# Designing a minibinder against a DUF448 protein

The target is a DUF448 domain-containing protein from Syntrophomonadaceae.

Target sequence: MNMARMRKLPLRMCVGCREMKIKKELIRIVRSPDGQIVVDSTGKKAGRGAYICPDLQCFNKAVKSKSIHKALEHDIPAEVLAAIEAKIAGMNS

Starting binder: GESEEELEEAILRDLAKAGKLSAVFKDFAEKNKLDPNDPKDLKKFEKFLDSPEFRKLVRKYMPGIVDKHIEIIKENMKEVVKDQLEDLRGR

Modelled complex:
Amino acid sequence: MNMARMRKLPLRMCVGCREMKIKKELIRIVRSPDGQIVVDSTGKKAGRGAYICPDLQCFNKAVKSKSIHKALEHDIPAEVLAAIEAKIAGMNS
Amino acid sequence: GESEEELEEAILRDLAKAGKLSAVFKDFAEKNKLDPNDPKDLKKFEKFLDSPEFRKLVRKYMPGIVDKHIEIIKENMKEVVKDQLEDLRGR
Repeated sequence: MNMARMRKLPLRMCVGCREMKIKKELIRIVRSPDGQIVVDSTGKKAGRGAYICPDLQCFNKAVKSKSIHKALEHDIPAEVLAAIEAKIAGMNS
Repeated sequence: GESEEELEEAILRDLAKAGKLSAVFKDFAEKNKLDPNDPKDLKKFEKFLDSPEFRKLVRKYMPGIVDKHIEIIKENMKEVVKDQLEDLRGR
């Protein structure tokens, strides 16, 4: 039995623009079981995850609409928001 | 590669990059006032994928698509919804 027979394309929806994107192309923000909220560079951190495009327009839209807060069911610390913005800037420079 | 699996993946990838998979999901979400980032609403997407409405929306955004490819899209989207629900619950 081969549970990987179907070639699944791992997609996630950006919480900002609501487009389905390839998971690897997105930034993951995770709320760990202990309540910490961090950017997850590995994609493997345990916890509730939300995804956004590495694009300032998507990020700003997600912040303004509280989409990251809704997905993680928690307010997002300002230092995490700054870290996301810095990561986007570094990926696009 | 000539395999059926490689062709199916290429079709899905092309449709995703063209925004066609997103369009089907967003149309259903907007019509039903659902938030795909709310786990309760995301469960309704699982039911939608088995419904005639899903097939109608696929044909709306992908005119001329054959039934075989609709089934491929359905199977992939079921896994995407399942995985996204697990991610929203802490996986």

All structures and binding outcomes here are predicted, not measured.

## Helices 2 and 5

If the binder takes on L21R and E79L, its engagement with the target is expected to be impaired. Originally, L21 in helix 2 grazes target L11 and M20, and E79 in helix 5 grazes target K8. The variant cannot be placed reliably, so I can only suspect that a charge is unwelcome beside those two hydrophobic residues. The starting design remains the parent sequence.

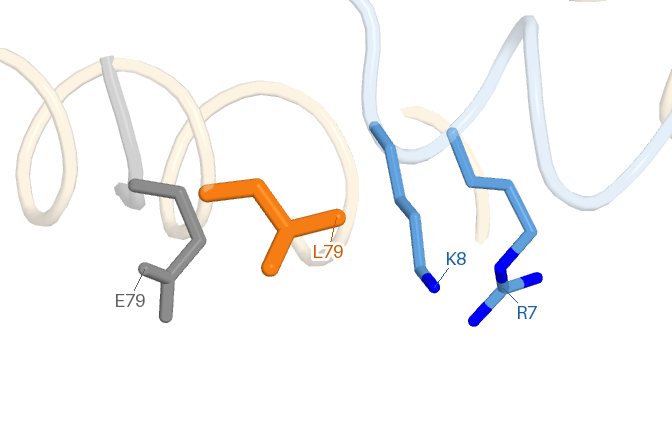
E79L beside target R7 and K8, with the old side chain gray, the new one orange and target residues blue. Here and below, any dashes link polar atoms that lie close in one sampled model; some don't hold up in repeat predictions, and the text doesn't count them.

The second trial examines N76Q, and predicted binding is enhanced. In helix 5, N76 rests against target K8 and hydrogen-bonds to the backbone of target L9. Glutamine keeps both contacts and also packs against target L9 and L11, probably thanks to its extra methylene. Binder M77 loses target M20, but binder E9 and E79 gain salt bridges to target R7 and K8, respectively. N76Q enters the parent sequence.

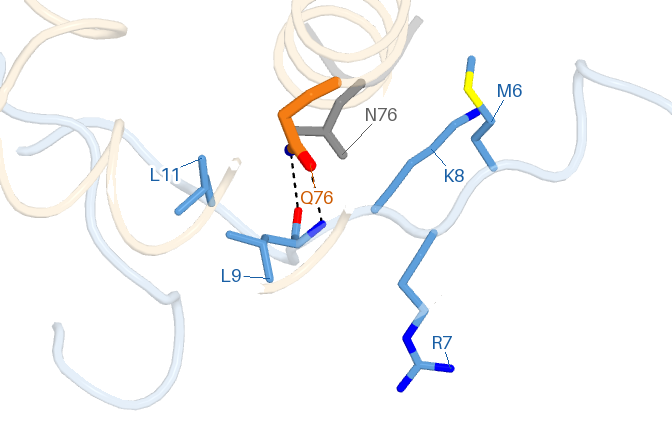
N76Q among target M6, R7, K8, L9 and L11.

Pairing G19N with F25L is likely a major setback. G19, in a loop, only brushes target E19, whereas F25 in helix 2 lies against target M13 and M20. No dependable complex emerges. Leucine may fill the space by the methionines poorly, or the loop may need glycine's flexibility. Neither mutation is kept.

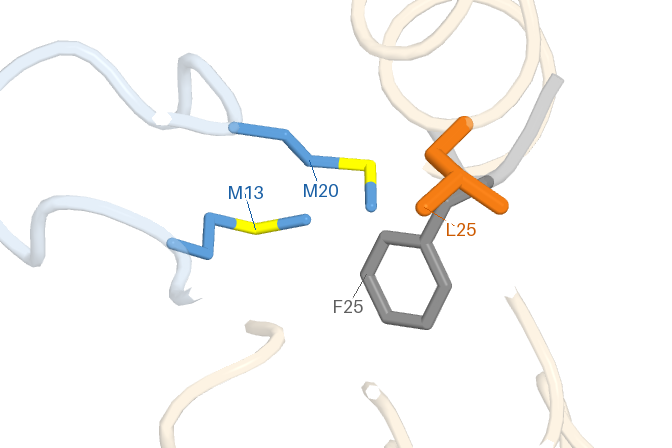
F25L beside target M13 and M20.

V80Y with D87F, both in helix 5, is predicted to weaken binding. D87 forms salt bridges with target R12 and R28 and hydrogen bonds with target Y51 and the G49 backbone. Phenylalanine gives these up for contacts with target R48, while Y80 trades valine's contact with target L11 for R12, retaining M20. The binder shifts, plausibly from added bulk or the lost charge, and the parent sequence stands.

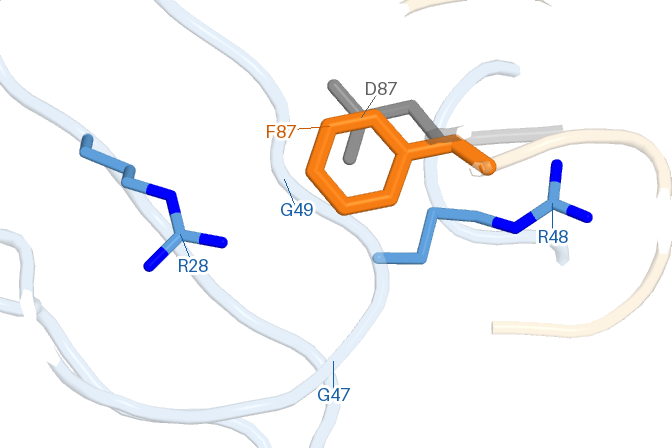
D87F near target R28, G47, R48 and G49, with the old binder laid onto the new pose.

After Q76F and D87F, the binder is expected to bind much more loosely. No trustworthy pose remains to inspect. The pair removes both the amide that bonds to the target L9 backbone and the carboxylate facing target R12 and R28, so losing these polar anchors is a reasonable explanation. Both mutations are dropped.

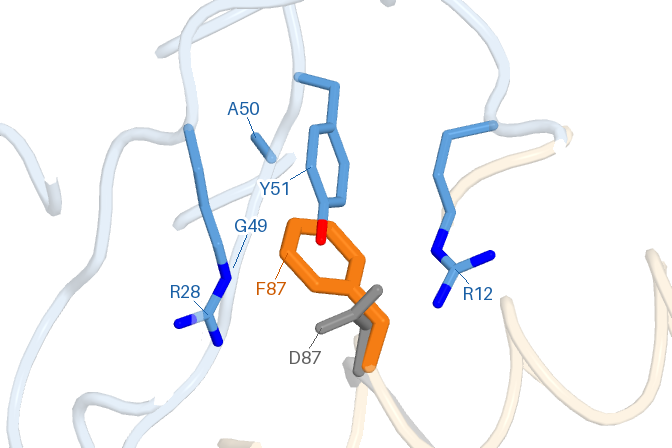
D87F near target R12, R28, G49, A50 and Y51, with the variant laid onto the earlier design's pose.

With E8Q, L21F and V80M, the modelled grip on the target loosens. In the parent sequence, E8 in helix 1 skims target M6 and R7, while L21 grazes and V80 packs against target L11 and M20. Two larger side chains might crowd that patch, but the variant's placement is too uncertain to tell. It is set aside.

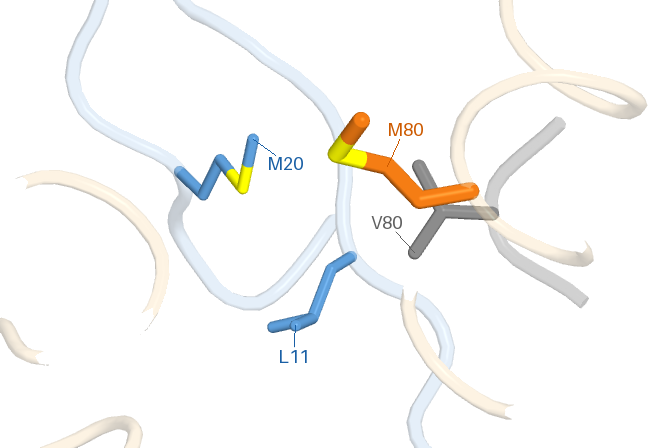
V80M beside target L11 and M20.

## The loop at 37 and the end of helix 5

If the binder takes on K26R, N37F and Q84M, its engagement is expected to be enhanced. Loop residue N37 touches only target V15, whereas phenylalanine spreads across target M13, V15 and R18. R26 keeps the salt bridge to target E19 but loses lysine's contacts with target C17 and R18. M84, like the glutamine before it, only skims target R12 and M13. The added nonpolar coverage at 37 is an attractive explanation, though it is not isolated. All three join the parent sequence.

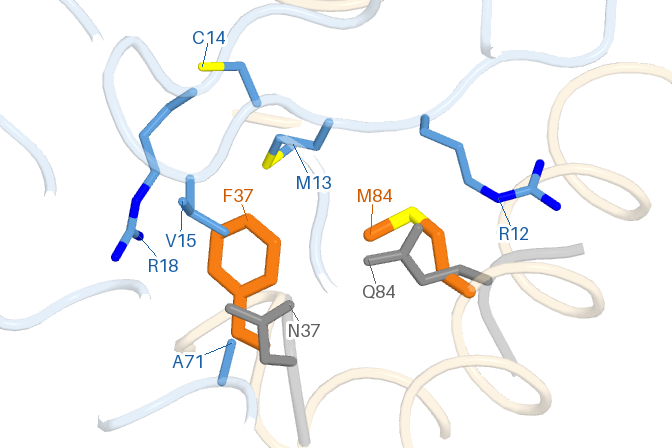
N37F and Q84M with target R12, M13, C14, V15, R18 and A71.

Next come F37N, D87E and G90S, and predicted binding is greatly diminished. Position 37 falls back to target V15 alone, and S90, like glycine, hardly reaches target G47 and R48. E87 actually gains contacts, adding target R28 and Y51 to R12 and G49. Elsewhere, however, binder L12, V80 and D83 lose packing, so the longer acid may make its bonds at the expense of the overall fit. The parent sequence is retained.

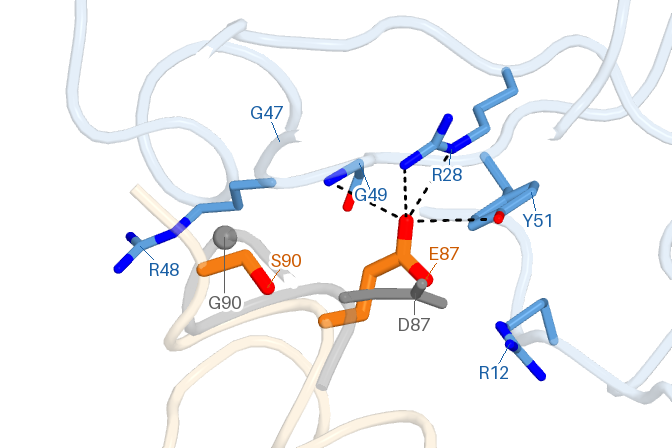
D87E and G90S with target R12, R28, G47, R48, G49 and Y51.

## Facing the target's K8 to M20 stretch

A16V with E79S is likely an improvement. In helix 1, valine meets target L11 just as alanine does, perhaps filling the space better. S79 stays against target K8 but gives up glutamate's salt bridge, which therefore seems dispensable. The contacts alone do not explain the gain. Both mutations are carried forward.

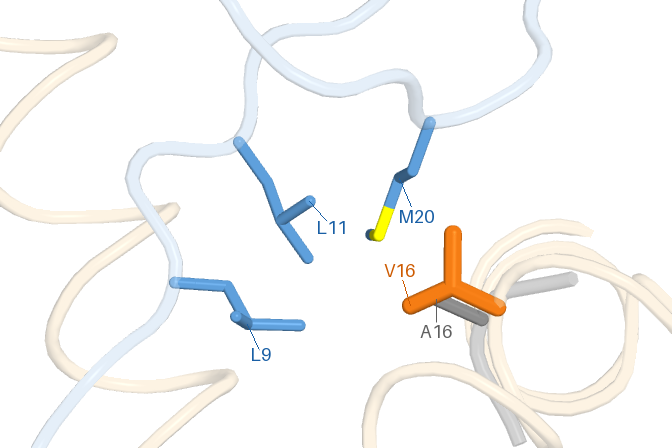
A16V near target L9, L11 and M20.

R13I with M77L is predicted to leave binding about the same. In helix 1, isoleucine leans on target L9 as arginine does, suggesting that this contact needs only hydrocarbon. L77 settles against target M20, which methionine only grazes, but binder F25 loses target M13. The parent sequence is unchanged.

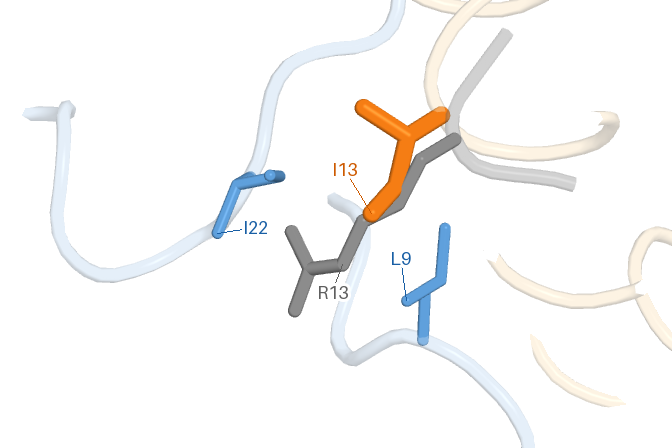
R13I near target L9 and I22.

After V80T and D83W, the binder is predicted to bind more tightly. Threonine, much the same shape as valine, preserves the contacts with target L11 and M20. One turn along helix 5, tryptophan gives up aspartate's salt bridge to target R12 and lies across target L9, P10 and R12. A broad ring suits proline and the flat face of an arginine, which may account for the gain. Both enter the parent sequence.

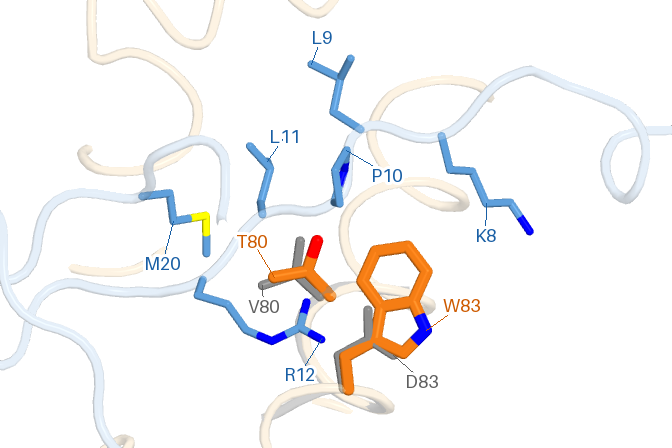
D83W and V80T with target K8, L9, P10, L11, R12 and M20.

With E5P, S22G and E53Q, the predicted grip neither tightens nor loosens. Glycine at 22 loses serine's hydrogen bonds to target E19 and the M20 backbone, though binder R26 picks up contacts with target R18 that may compensate. P5 still touches target R7, and position 53 in helix 4 has no lasting partner either way. None is adopted.

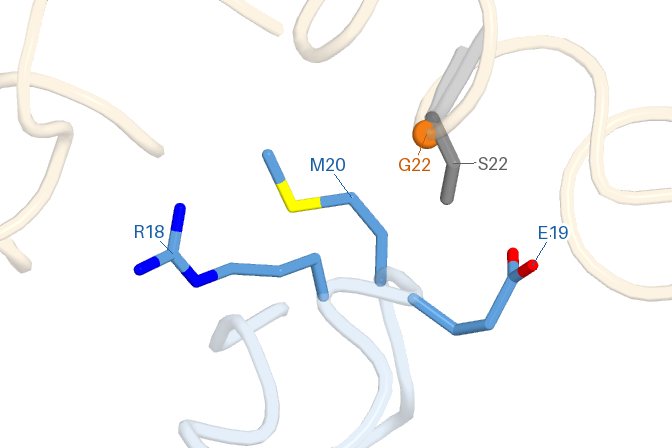
S22G beside target R18, E19 and M20.

If the binder takes on E8D and W83D, its engagement is expected to be impaired. D83 recovers the salt bridge to target R12 but leaves target L9 and P10 uncovered. D8 loses only glancing contacts with target M1 and M6, while binder E5 and E9 lose packing against target R7. I read this as tryptophan's coverage outweighing the ion pair, although E8D may contribute. The parent sequence stays.

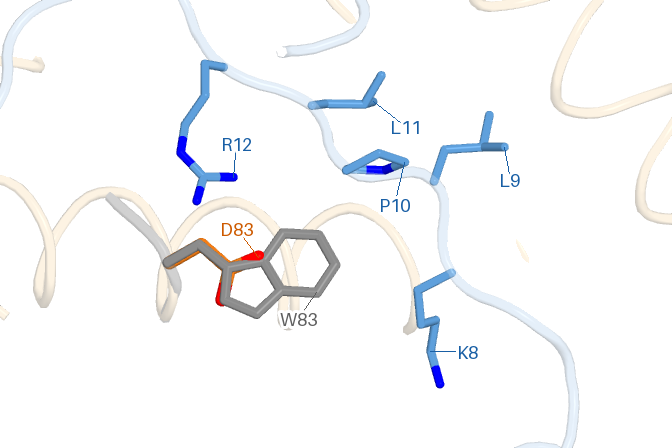
W83D beside target K8, L9, P10, L11 and R12.

## The loop at 37 and contacts near the target's N-terminus

The trial of F37N, E75K and W83D shows diminished predicted binding. N37 leaves target M13, V15 and R18 for A71, and D83 again holds only target R12. In helix 5, K75 keeps target M6 but loses M3. With two aromatic rings removed together, the cost cannot be apportioned, and the variant is discarded.

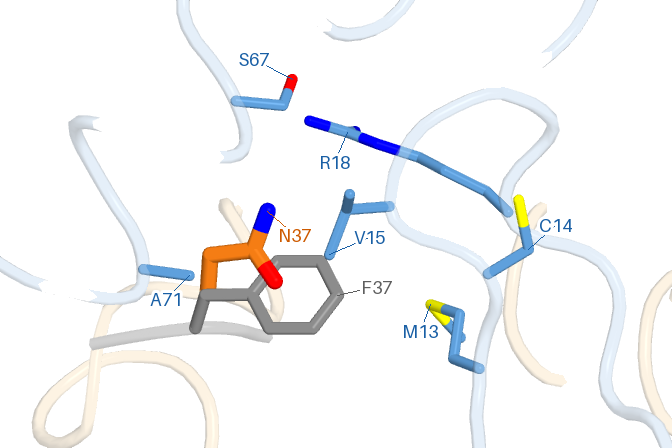
F37N with target M13, C14, V15, R18, S67 and A71.

Combining E5D, E8A and F37Q is likely a wash. Glutamine replaces the ring's packing with hydrogen bonds to target R18 and the backbone of target S67. D5 eases away from target R7, while A8 settles on target M6. Position 37 apparently need not be aromatic, and glutamine may reach partners that asparagine cannot. The parent sequence keeps F37.

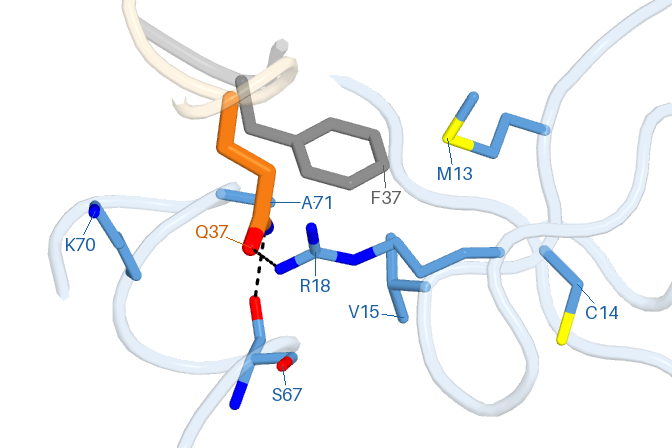
F37Q with target M13, C14, V15, R18, S67, K70 and A71.

E5P with E75D is predicted to make little difference to binding. P5 leaves target R7 and just brushes M6, and D75 exchanges packing on target M3 and M6 for a faint contact with K8. Binder E9 also loses its salt bridge to target R7, suggesting that these peripheral contacts contribute little. Neither mutation is taken up.

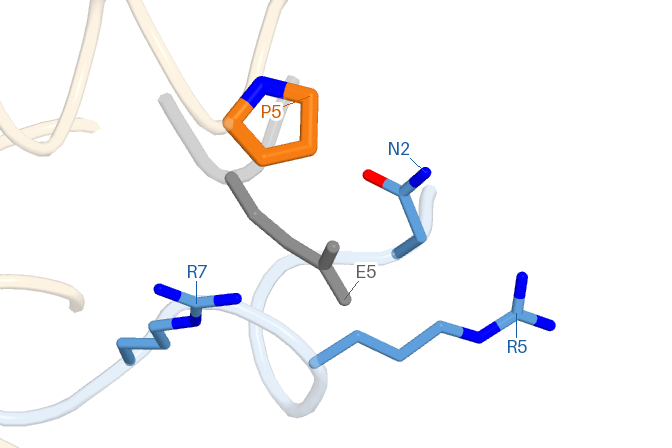
E5P near target N2, R5 and R7.

After Q76T and D87L, the binder is expected to bind far more loosely. The shorter T76 retains only target L11, losing K8 and the hydrogen bond to the L9 backbone. L87 abandons target R12 and G49 for A71, and the binder slides into a different position. As with the double phenylalanine variant, removing both polar anchors probably upsets the alignment of helix 5. The parent sequence stands.

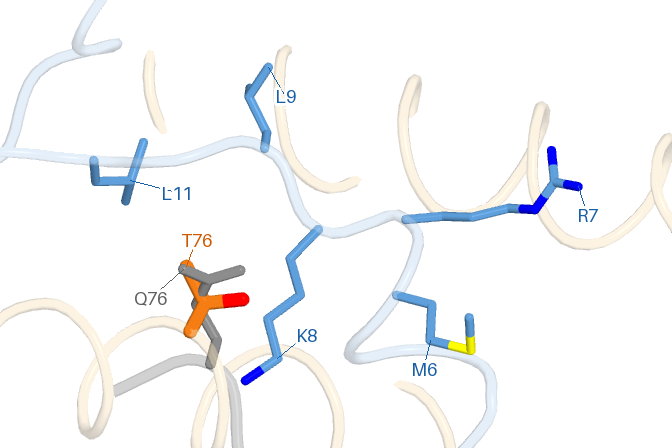
Q76T among target M6, R7, K8, L9 and L11.

## The interface as a whole

The best design carries A16V, K26R, N37F, N76Q, E79S, V80T, D83W and Q84M. Its interface is confidently modelled, and it is predicted to bind far better than the starting design.

Final binder: GESEEELEEAILRDLVKAGKLSAVFRDFAEKNKLDPFDPKDLKKFEKFLDSPEFRKLVRKYMPGIVDKHIEIIKEQMKSTVKWMLEDLRGR

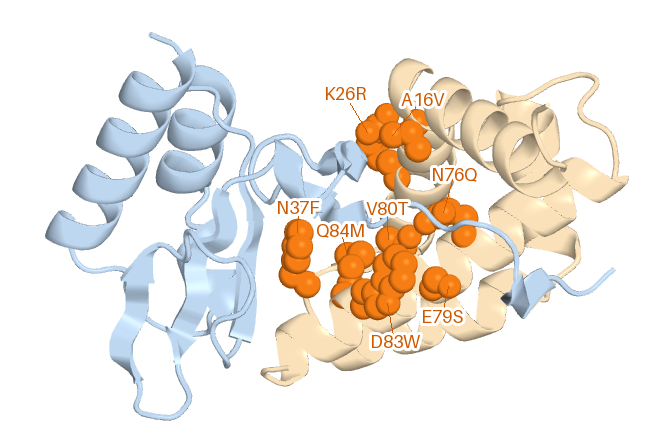
The final complex, with the target pale blue, the binder pale orange and side chains that differ from the start as orange spheres.

The predictions favor a helix 5 anchored by glutamine at 76, bonded to the target L9 backbone, and aspartate at 87, paired with target R12. Between these, they favor a compact threonine or valine at 80 against target L11 and M20, and tryptophan at 83 across target L9, P10 and R12. They also support valine at 16 on target L11, phenylalanine at 25 on target M13 and M20, and phenylalanine or glutamine at 37 near target R18. Binder positions 5, 13, 22 and 77 appear more forgiving.

Only N76Q is tested alone, so the other preferences are inferred from combinations. On that evidence, the predictions argue against larger residues at 21 and 80, a return to asparagine at 37 or aspartate at 83, phenylalanine or threonine at 76, and replacing D87, even with glutamate.